The binder covers a largely helical patch on a MoaD/ThiS family protein from Desulfobacterales. Leucine, valine and methionine side chains lie there beside a glutamate and exposed backbone groups, with loops at the edges. The binder is a nanobody, numbered sequentially along its chain. The structures and outcomes described here are all computed, and none has been checked by experiment.

Target sequence: MSITVKTYLTMRQVMDNRAVFDVEFDRISIKNLLVELTLMFGPEFKSMVFEENTLNIGPHVRILVNGKHYGTLPDQLNTILTSDDEIGLFPPIAGG

Starting nanobody: EVQLVESGGGLVQAGGSLRLSCVASGIIGEILHAAWYRQPPGNERDWVATIMDSSTKLADSVKGRFTVSRDNAKNTLYLQMNSLEPEDTATYYCWDVIYDIWGQGTLVTVSS

The predicted pose of the binder on its target:
């Protein structure tokens, strides 16, 4: 059972320069997946996704689930992902 | 002030075992989300294992040989390392994701 992770733009630089890779999880919420990825990829990834000293997603973070922004999903960050789901990760939006 | 202190490293022959500890102090509550990393001599820091609430993950290179656990009463994370290989030689660090802090590291040397 695996979820496909796609990295865009400079995000791959903090994820081992991998544009696409699979992670093995049976069922996991978007939020918990982001925390697991943070634990696996370290503080540079954390700084692109979470606000300092929290596990709250930063204001300019773009995350797509099967091509759709997570905020359009009924359960948003609590959406459960399973095999064959795809998560797309973009670095924070440049500029203010 | 939140601090992490690793211990338990040392010199061990291939095939041997070590148990590393990471003691957290100065946090409110428990360490819930942490990781073990290692930095082999002359190389970058690599992810080894995660512990997140009640779940754990291990890097493929250590699956079946390492396990990770937590003792909440002691605010301590453990990395049990079995069937050690020379390629496991590294300084091992723990990392708390919420506070974004590292311990000082503990050196593990595996001789052939």
């Amino acid at each position: 059972m695996s979820i496909t992770v796609k990295t865009y733009l400079t995000m791959r630089q903090v994820m081992d320069n991998r544009a696409v890779f699979d992670v093995e999880f049976d069922r996991i919420s978007i939020k918990n997946l982001l925390v697991e990825l943070t634990l696996m990829f370290g503080p540079e990834f954390k700084s692109m996704v979470f606000e300092e000293n929290t596990l709250n997603i930063g204001p300019h973070v773009r995350i797509l689930v099967n091509g759709k922004h997570y905020g359009t999903l009924p359960d948003q960050l609590n959406t459960i992902l399973t095999s064959d789901d795809e998560i797309g990760l973009f670095p924070p939006i440049a500029g203010g | 002030e939140v601090q992490l202190v690793e211990s338990g490293g040392g010199l061990v022959q291939a095939g041997g075992s070590l148990r590393l500890s990471c003691v957290a102090s100065g946090i409110i509550g428990e360490i819930l989300h942490a990781a073990w990393y290692r930095q082999p001599p002359g190389n970058e820091r690599d992810w080894v294992a995660t512990i997140m609430d009640s779940s754990t993950k291990l890097a493929d290179s250590v699956k079946g040989r390492f396990t990770v656990s937590r003792d909440n009463a002691k605010n301590t994370l453990y990395l049990q390392m079995n069937s050690l290989e020379p390629e496991d030689t590294a300084t091992y660090y723990c990392w708390d994701v919420i506070y974004d802090i590292w311990g000082q590291g503990t050196l593990v040397t595996v001789s052939s």

## Trial 1: positions 52 and 95

Are M to G at position 52 and W to R at position 95 good or bad for binding? Very bad, by prediction. The binder's M52, in CDR2, rests against target N32, V35, E36 and L39, while W95, in CDR3, covers target T38, G42 and P43. The variant has no reliable placement, perhaps because both nonpolar surfaces are lost.

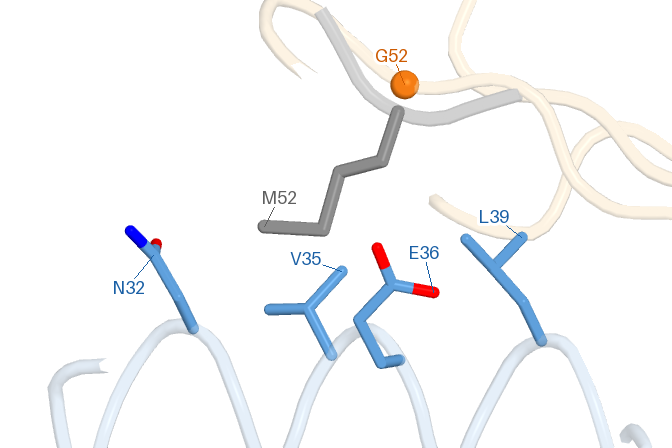
M to G at position 52 near target N32, V35, E36 and L39, overlaid on the earlier pose, with the old side chain gray, the new orange and target residues blue. Throughout, dashed lines are the polar contacts of just the one model drawn; only those that persist from model to model count as bonds in the text.

## Trial 2: positions 55 and 95

After S to E at position 55 and W to R at position 95, does the binder hold the target more or less avidly? Far less avidly, the prediction suggests. The binder's S55 hydrogen-bonds to target E36, which a glutamate could repel, and arginine lacks tryptophan's broad ring. Either might explain why no dependable complex emerges.

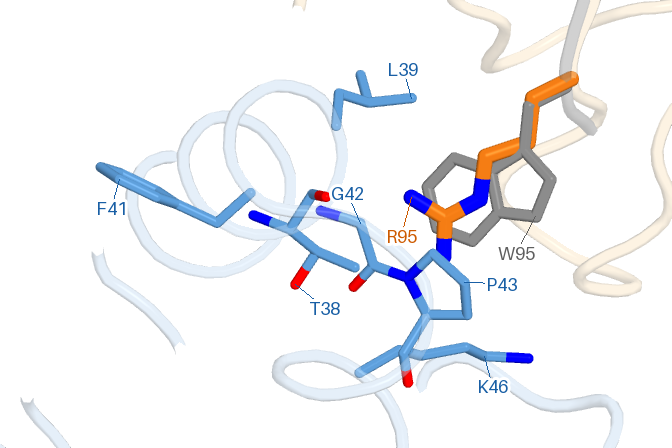
W to R at position 95, overlaid on the earlier pose near target T38, G42, P43 and K46.

## Trial 3: positions 55 and 99

If we introduce S to Y at position 55 and Y to N at position 99, should we expect improvement? No, expect a steep decline, with the binding arrangement uncertain. The binder's Y99 only grazes target N53, so suspicion falls on tyrosine replacing the serine bonded to target E36.

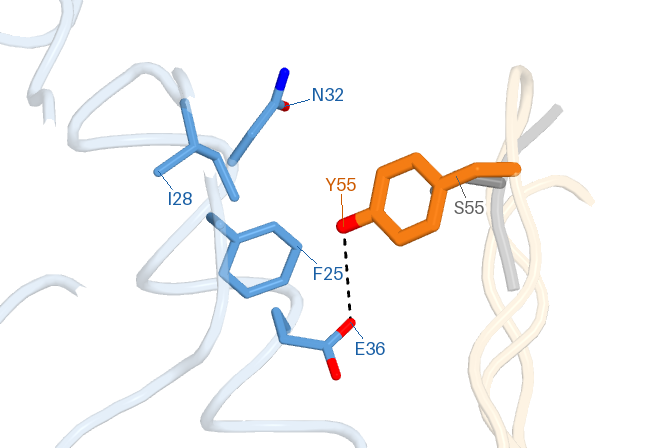
S to Y at position 55, with target F25, I28, N32 and E36.

## Trial 4: positions 52 and 95

With M to H at position 52 and W to F at position 95, which way would binding move? Sharply downward, most likely, and the variant cannot be placed with confidence. Histidine may fit the target helix less well than flexible methionine, or phenylalanine may cover too little of target T38, G42 and P43.

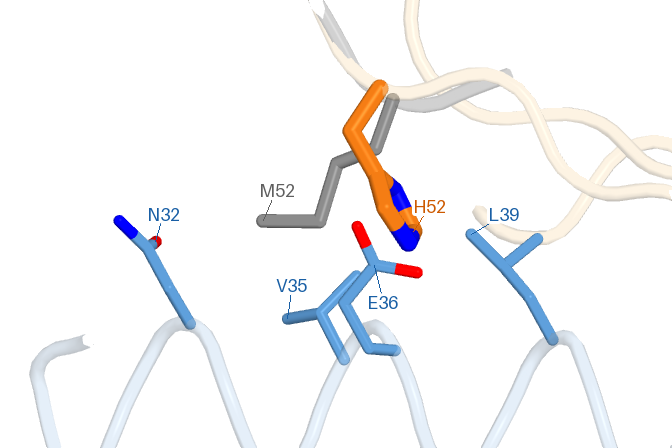
M to H at position 52, overlaid on the earlier pose near target N32, V35, E36 and L39.

## Trial 5: positions 99 and 100

Do Y to H at position 99 and D to L at position 100 leave binding intact? No, they are predicted to impair it badly, leaving no trustworthy pose. The binder's Y99 merely brushes target N53, and D100 brushes target P43 and K46. Such faint contacts do not explain the loss.

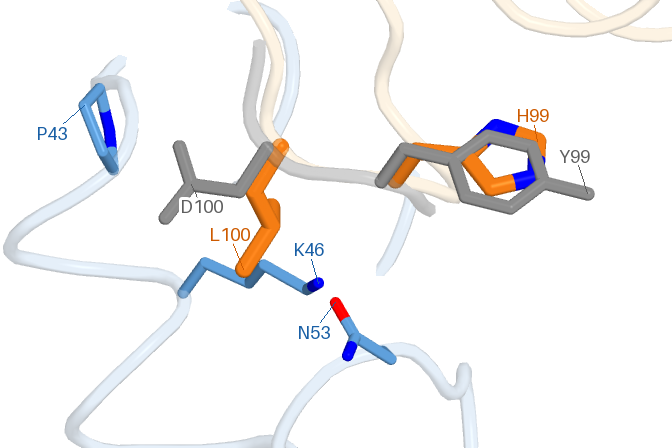
Y to H at position 99 and D to L at position 100, overlaid on the earlier pose near target P43, K46 and N53.

## Trial 6: positions 34 and 35

Are A to K at position 34 and A to D at position 35 good or bad for binding? Very bad, as modelled, with no settled placement. The binder's A35 sits against target L39, which A34 just reaches. Charged side chains are probably hard to accommodate beside this leucine or within the nanobody's fold.

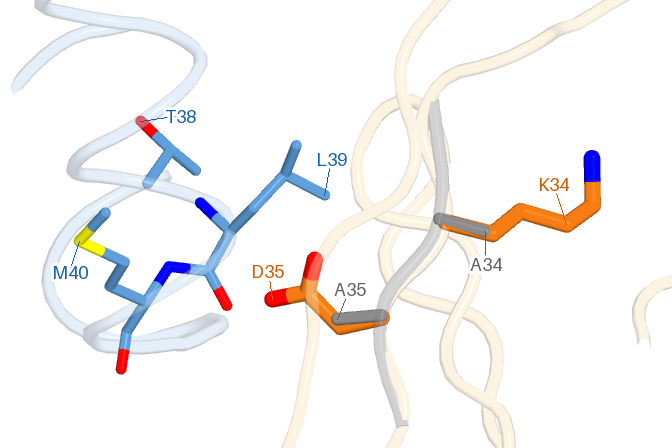
A to K at position 34 and A to D at position 35, overlaid on the earlier pose near target T38, L39 and M40.

## Trial 7: positions 52 and 97

After M to Q at position 52 and V to L at position 97, is binding more or less avid? More avid, the prediction suggests. Q52 gives up methionine's contact with target L39, but its amide hydrogen-bonds to target E36 and the backbone of N32. L97 keeps valine's contacts with target T38 and L39 and its backbone bond to K46, and now also leans on that lysine. The binder's S55 loses its bond to E36. Either change could supply the gain, and both carry forward in the best design so far.

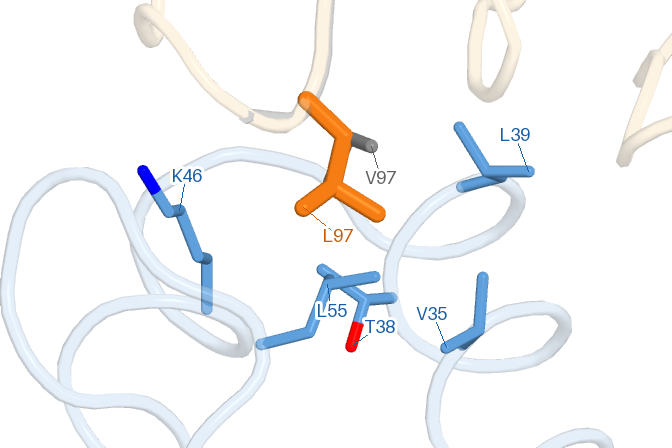
V to L at position 97, with target V35, T38, L39, K46 and L55.

## Trial 8: positions 98 and 100

If we introduce I to L at position 98 and D to Y at position 100, should the binder improve? No, expect a large decline and no reliable pose. I98 lies against target N53 and L55 and bonds through its backbone to K46, which D100 now also contacts. Different branching at 98 or a bulky, uncharged ring at 100 could unsettle this stretch of CDR3.

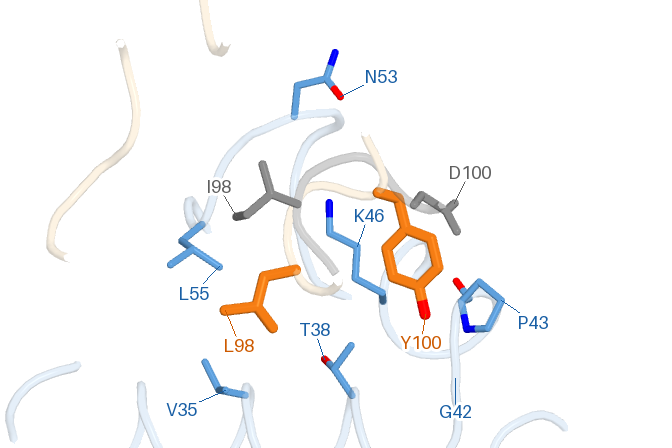
I to L at position 98 and D to Y at position 100, with target P43, K46, N53 and L55.

## Trial 9: positions 99 and 100

Suppose the best design so far acquires Y to F at position 99 and D to F at position 100: where does binding go? Far downward, most likely, with the complex left uncertain. Position 99, hardly touching the target, loses only a hydroxyl, so replacing the acid beside target K46 seems the likelier cause.

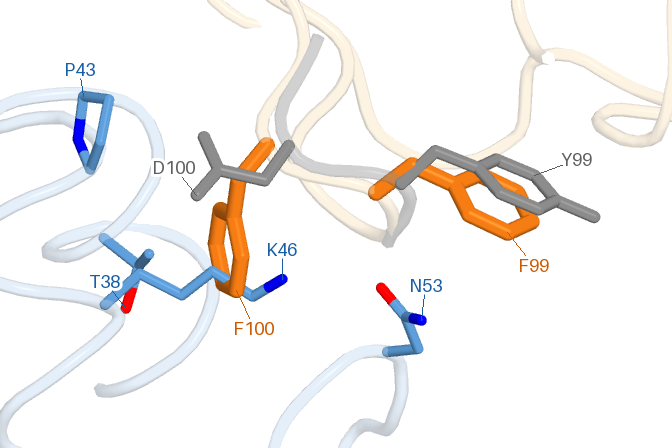
Y to F at position 99 and D to F at position 100, overlaid on the earlier pose near target P43, K46 and N53.

## Trial 10: positions 35 and 100

Do A to G at position 35 and D to Q at position 100 leave binding intact? No, predicted binding suffers heavily, and no convincing pose appears. Glycine removes the methyl group against target L39, and glutamine removes the negative charge near target K46. Either could matter.

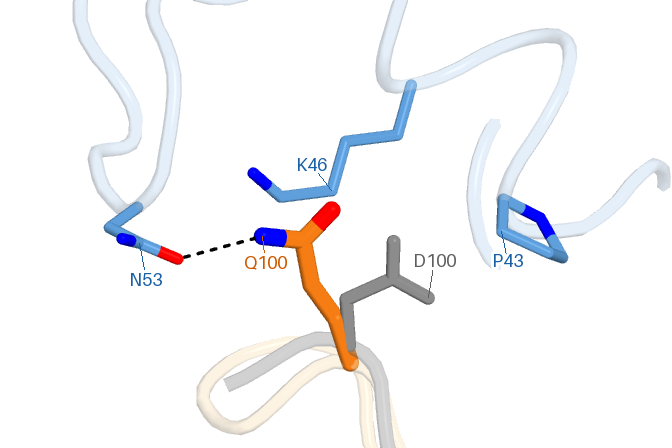
D to Q at position 100, with target P43, K46 and N53.

## Trial 11: positions 50 and 52

Are T to S at position 50 and Q to N at position 52 good or bad for binding? Good, by prediction. N52 keeps hydrogen bonds to target N32 and E36 and trades contact with V35 for L39. The binder's S50 still meets L39 but gives up threonine's contacts with E36, hydrogen bond included, and M40. The binder's A35 also loses L39. The contacts do not readily explain the gain, though shorter side chains may seat better against the helix. Both changes carry forward.

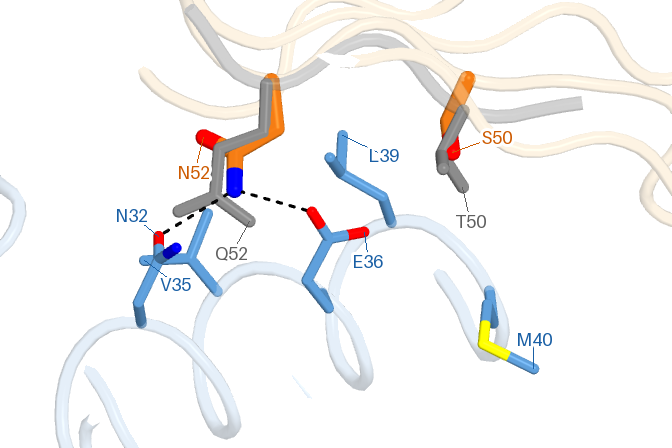
T to S at position 50 and Q to N at position 52, with target N32, E36, L39 and M40.

## Trial 12: positions 51 and 57

After I to L at position 51 and K to T at position 57, is binding more or less avid? Apparently neither; predicted binding looks about the same. Position 51 skims target L39 either way. K57 touches target F25 and bonds to the backbone of E24, whereas T57 bonds to target E36, possibly an even trade. Neither change is kept.

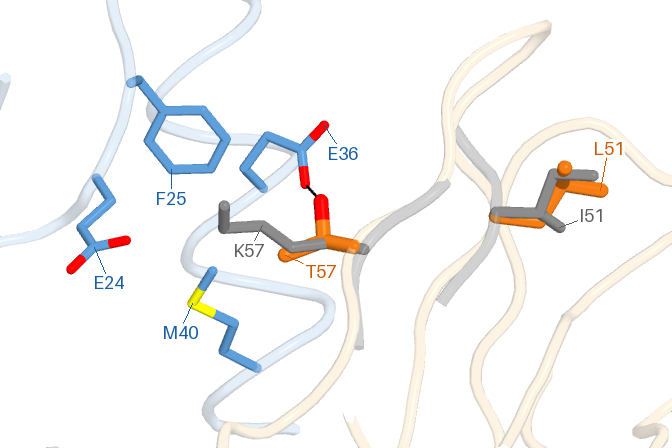
I to L at position 51 and K to T at position 57, with target E24, F25, E36 and M40.

## Trial 13: positions 33 and 57

Should H to Y at position 33 and K to N at position 57 improve the binder? No, expect no meaningful difference. The larger Y33, in CDR1, keeps histidine's contact with target L55 and adds V35, while N57 loses the bond to target E24 and only grazes F25. Gains and losses may cancel, and the pair is set aside.

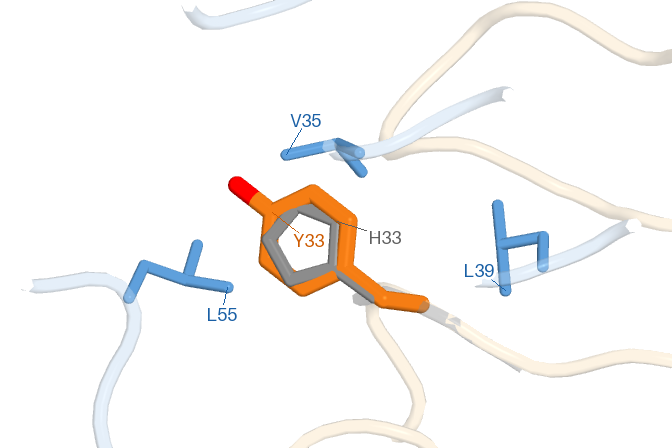
H to Y at position 33, with target V35, L39 and L55.

## Trial 14: positions 95 and 100

With W to Y at position 95 and D to E at position 100, which way would binding move? Steeply downward, most likely. W95 spans target T38, L39, G42, P43 and K46, but Y95 retains only P43. The binder's L97 and I98 also lose their backbone bonds to K46. E100 gains a salt bridge to that lysine and a bond to the backbone of target N53, apparently too little to compensate.

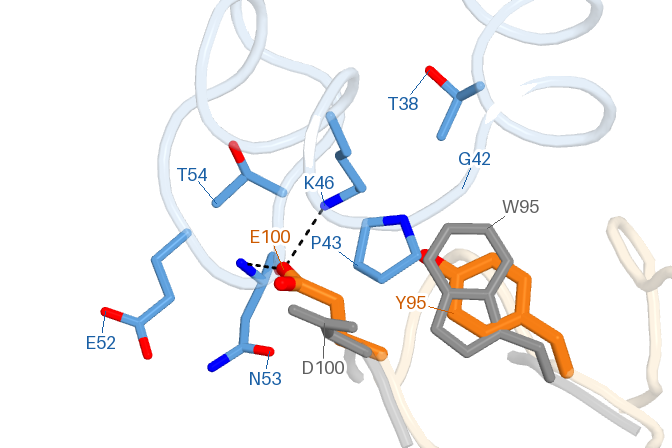
W to Y at position 95 and D to E at position 100, with target T38, P43, K46 and N53.

## Trial 15: positions 97 and 99

Do L to F at position 97 and Y to N at position 99 leave binding intact? Yes, it is predicted to be essentially untouched. F97 keeps leucine's contacts and reaches target V35, F50 and L55, while N99 stays marginal beside target N53. The binder's D100 loses contact with K46. The wider coverage brings no net gain, and neither change is kept.

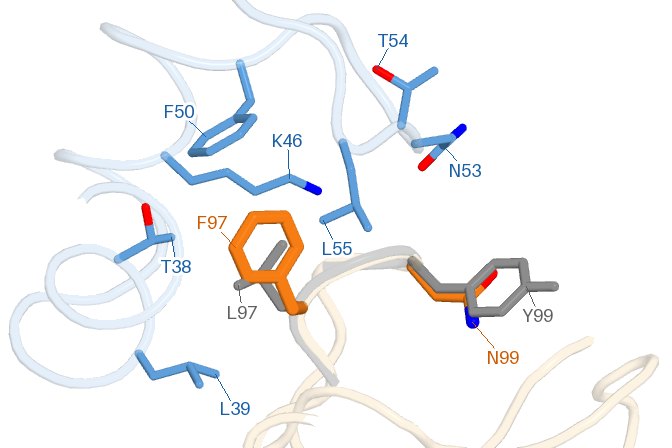
L to F at position 97 and Y to N at position 99, with target L39, F50, N53 and L55.

## Trial 16: positions 55 and 97

Are S to R at position 55 and L to F at position 97 good or bad for binding? Neither, as modelled. Where serine hardly reaches target E36, R55 forms a salt bridge with it, touches target F25 and bonds to the backbone of R27. F97 spreads as before. The cost of ordering a flexible arginine may offset its new bonds, and the pair is not kept.

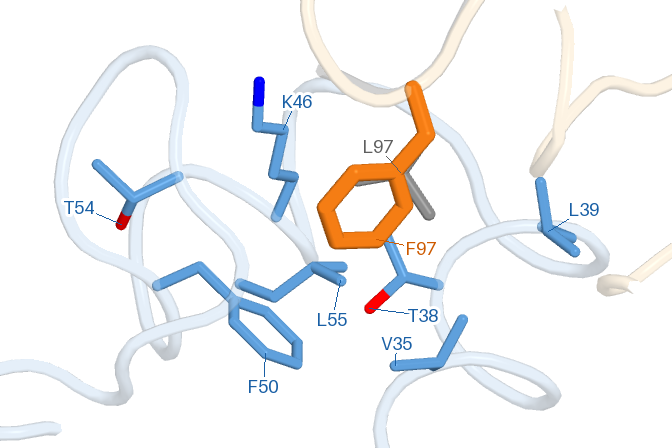
L to F at position 97, with target V35, L39, F50 and L55.

## What this target wants

The best design overall comes from trial 11. With S50, N52 and L97, it is predicted to bind far better than the starting nanobody.

Final nanobody: EVQLVESGGGLVQAGGSLRLSCVASGIIGEILHAAWYRQPPGNERDWVASINDSSTKLADSVKGRFTVSRDNAKNTLYLQMNSLEPEDTATYYCWDLIYDIWGQGTLVTVSS

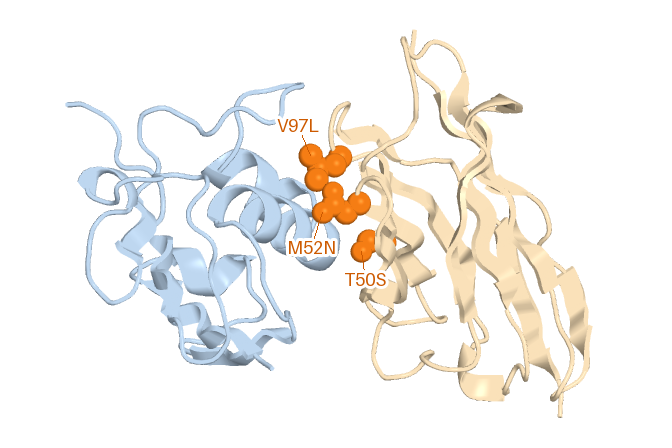
The whole final complex, with the target pale blue, the binder pale orange and side chains that differ from the start as orange spheres.

The predictions favor nonpolar cover for target T38, L39 and P43, supplied by the binder's W95 and a leucine or phenylalanine at 97, with the backbones of 97 and 98 bonded to target K46. They favor an amide at 52 for target N32 and E36, best as asparagine paired with serine at 50. The binder's framework residues, never varied, complete the interface: Y37 bonds to the backbone of target L39, M40 and G42, W47 meets M40, and W102 meets P43.

Binder positions 33 and 57 appear more forgiving, though extra contacts alone do not ensure better predicted binding. The predictions argue against replacing the binder's W95, D100 or A35, and against glutamate or tyrosine at 55. Every such variant fares far worse, but each carries a second change, so the blame on any single position remains an inference.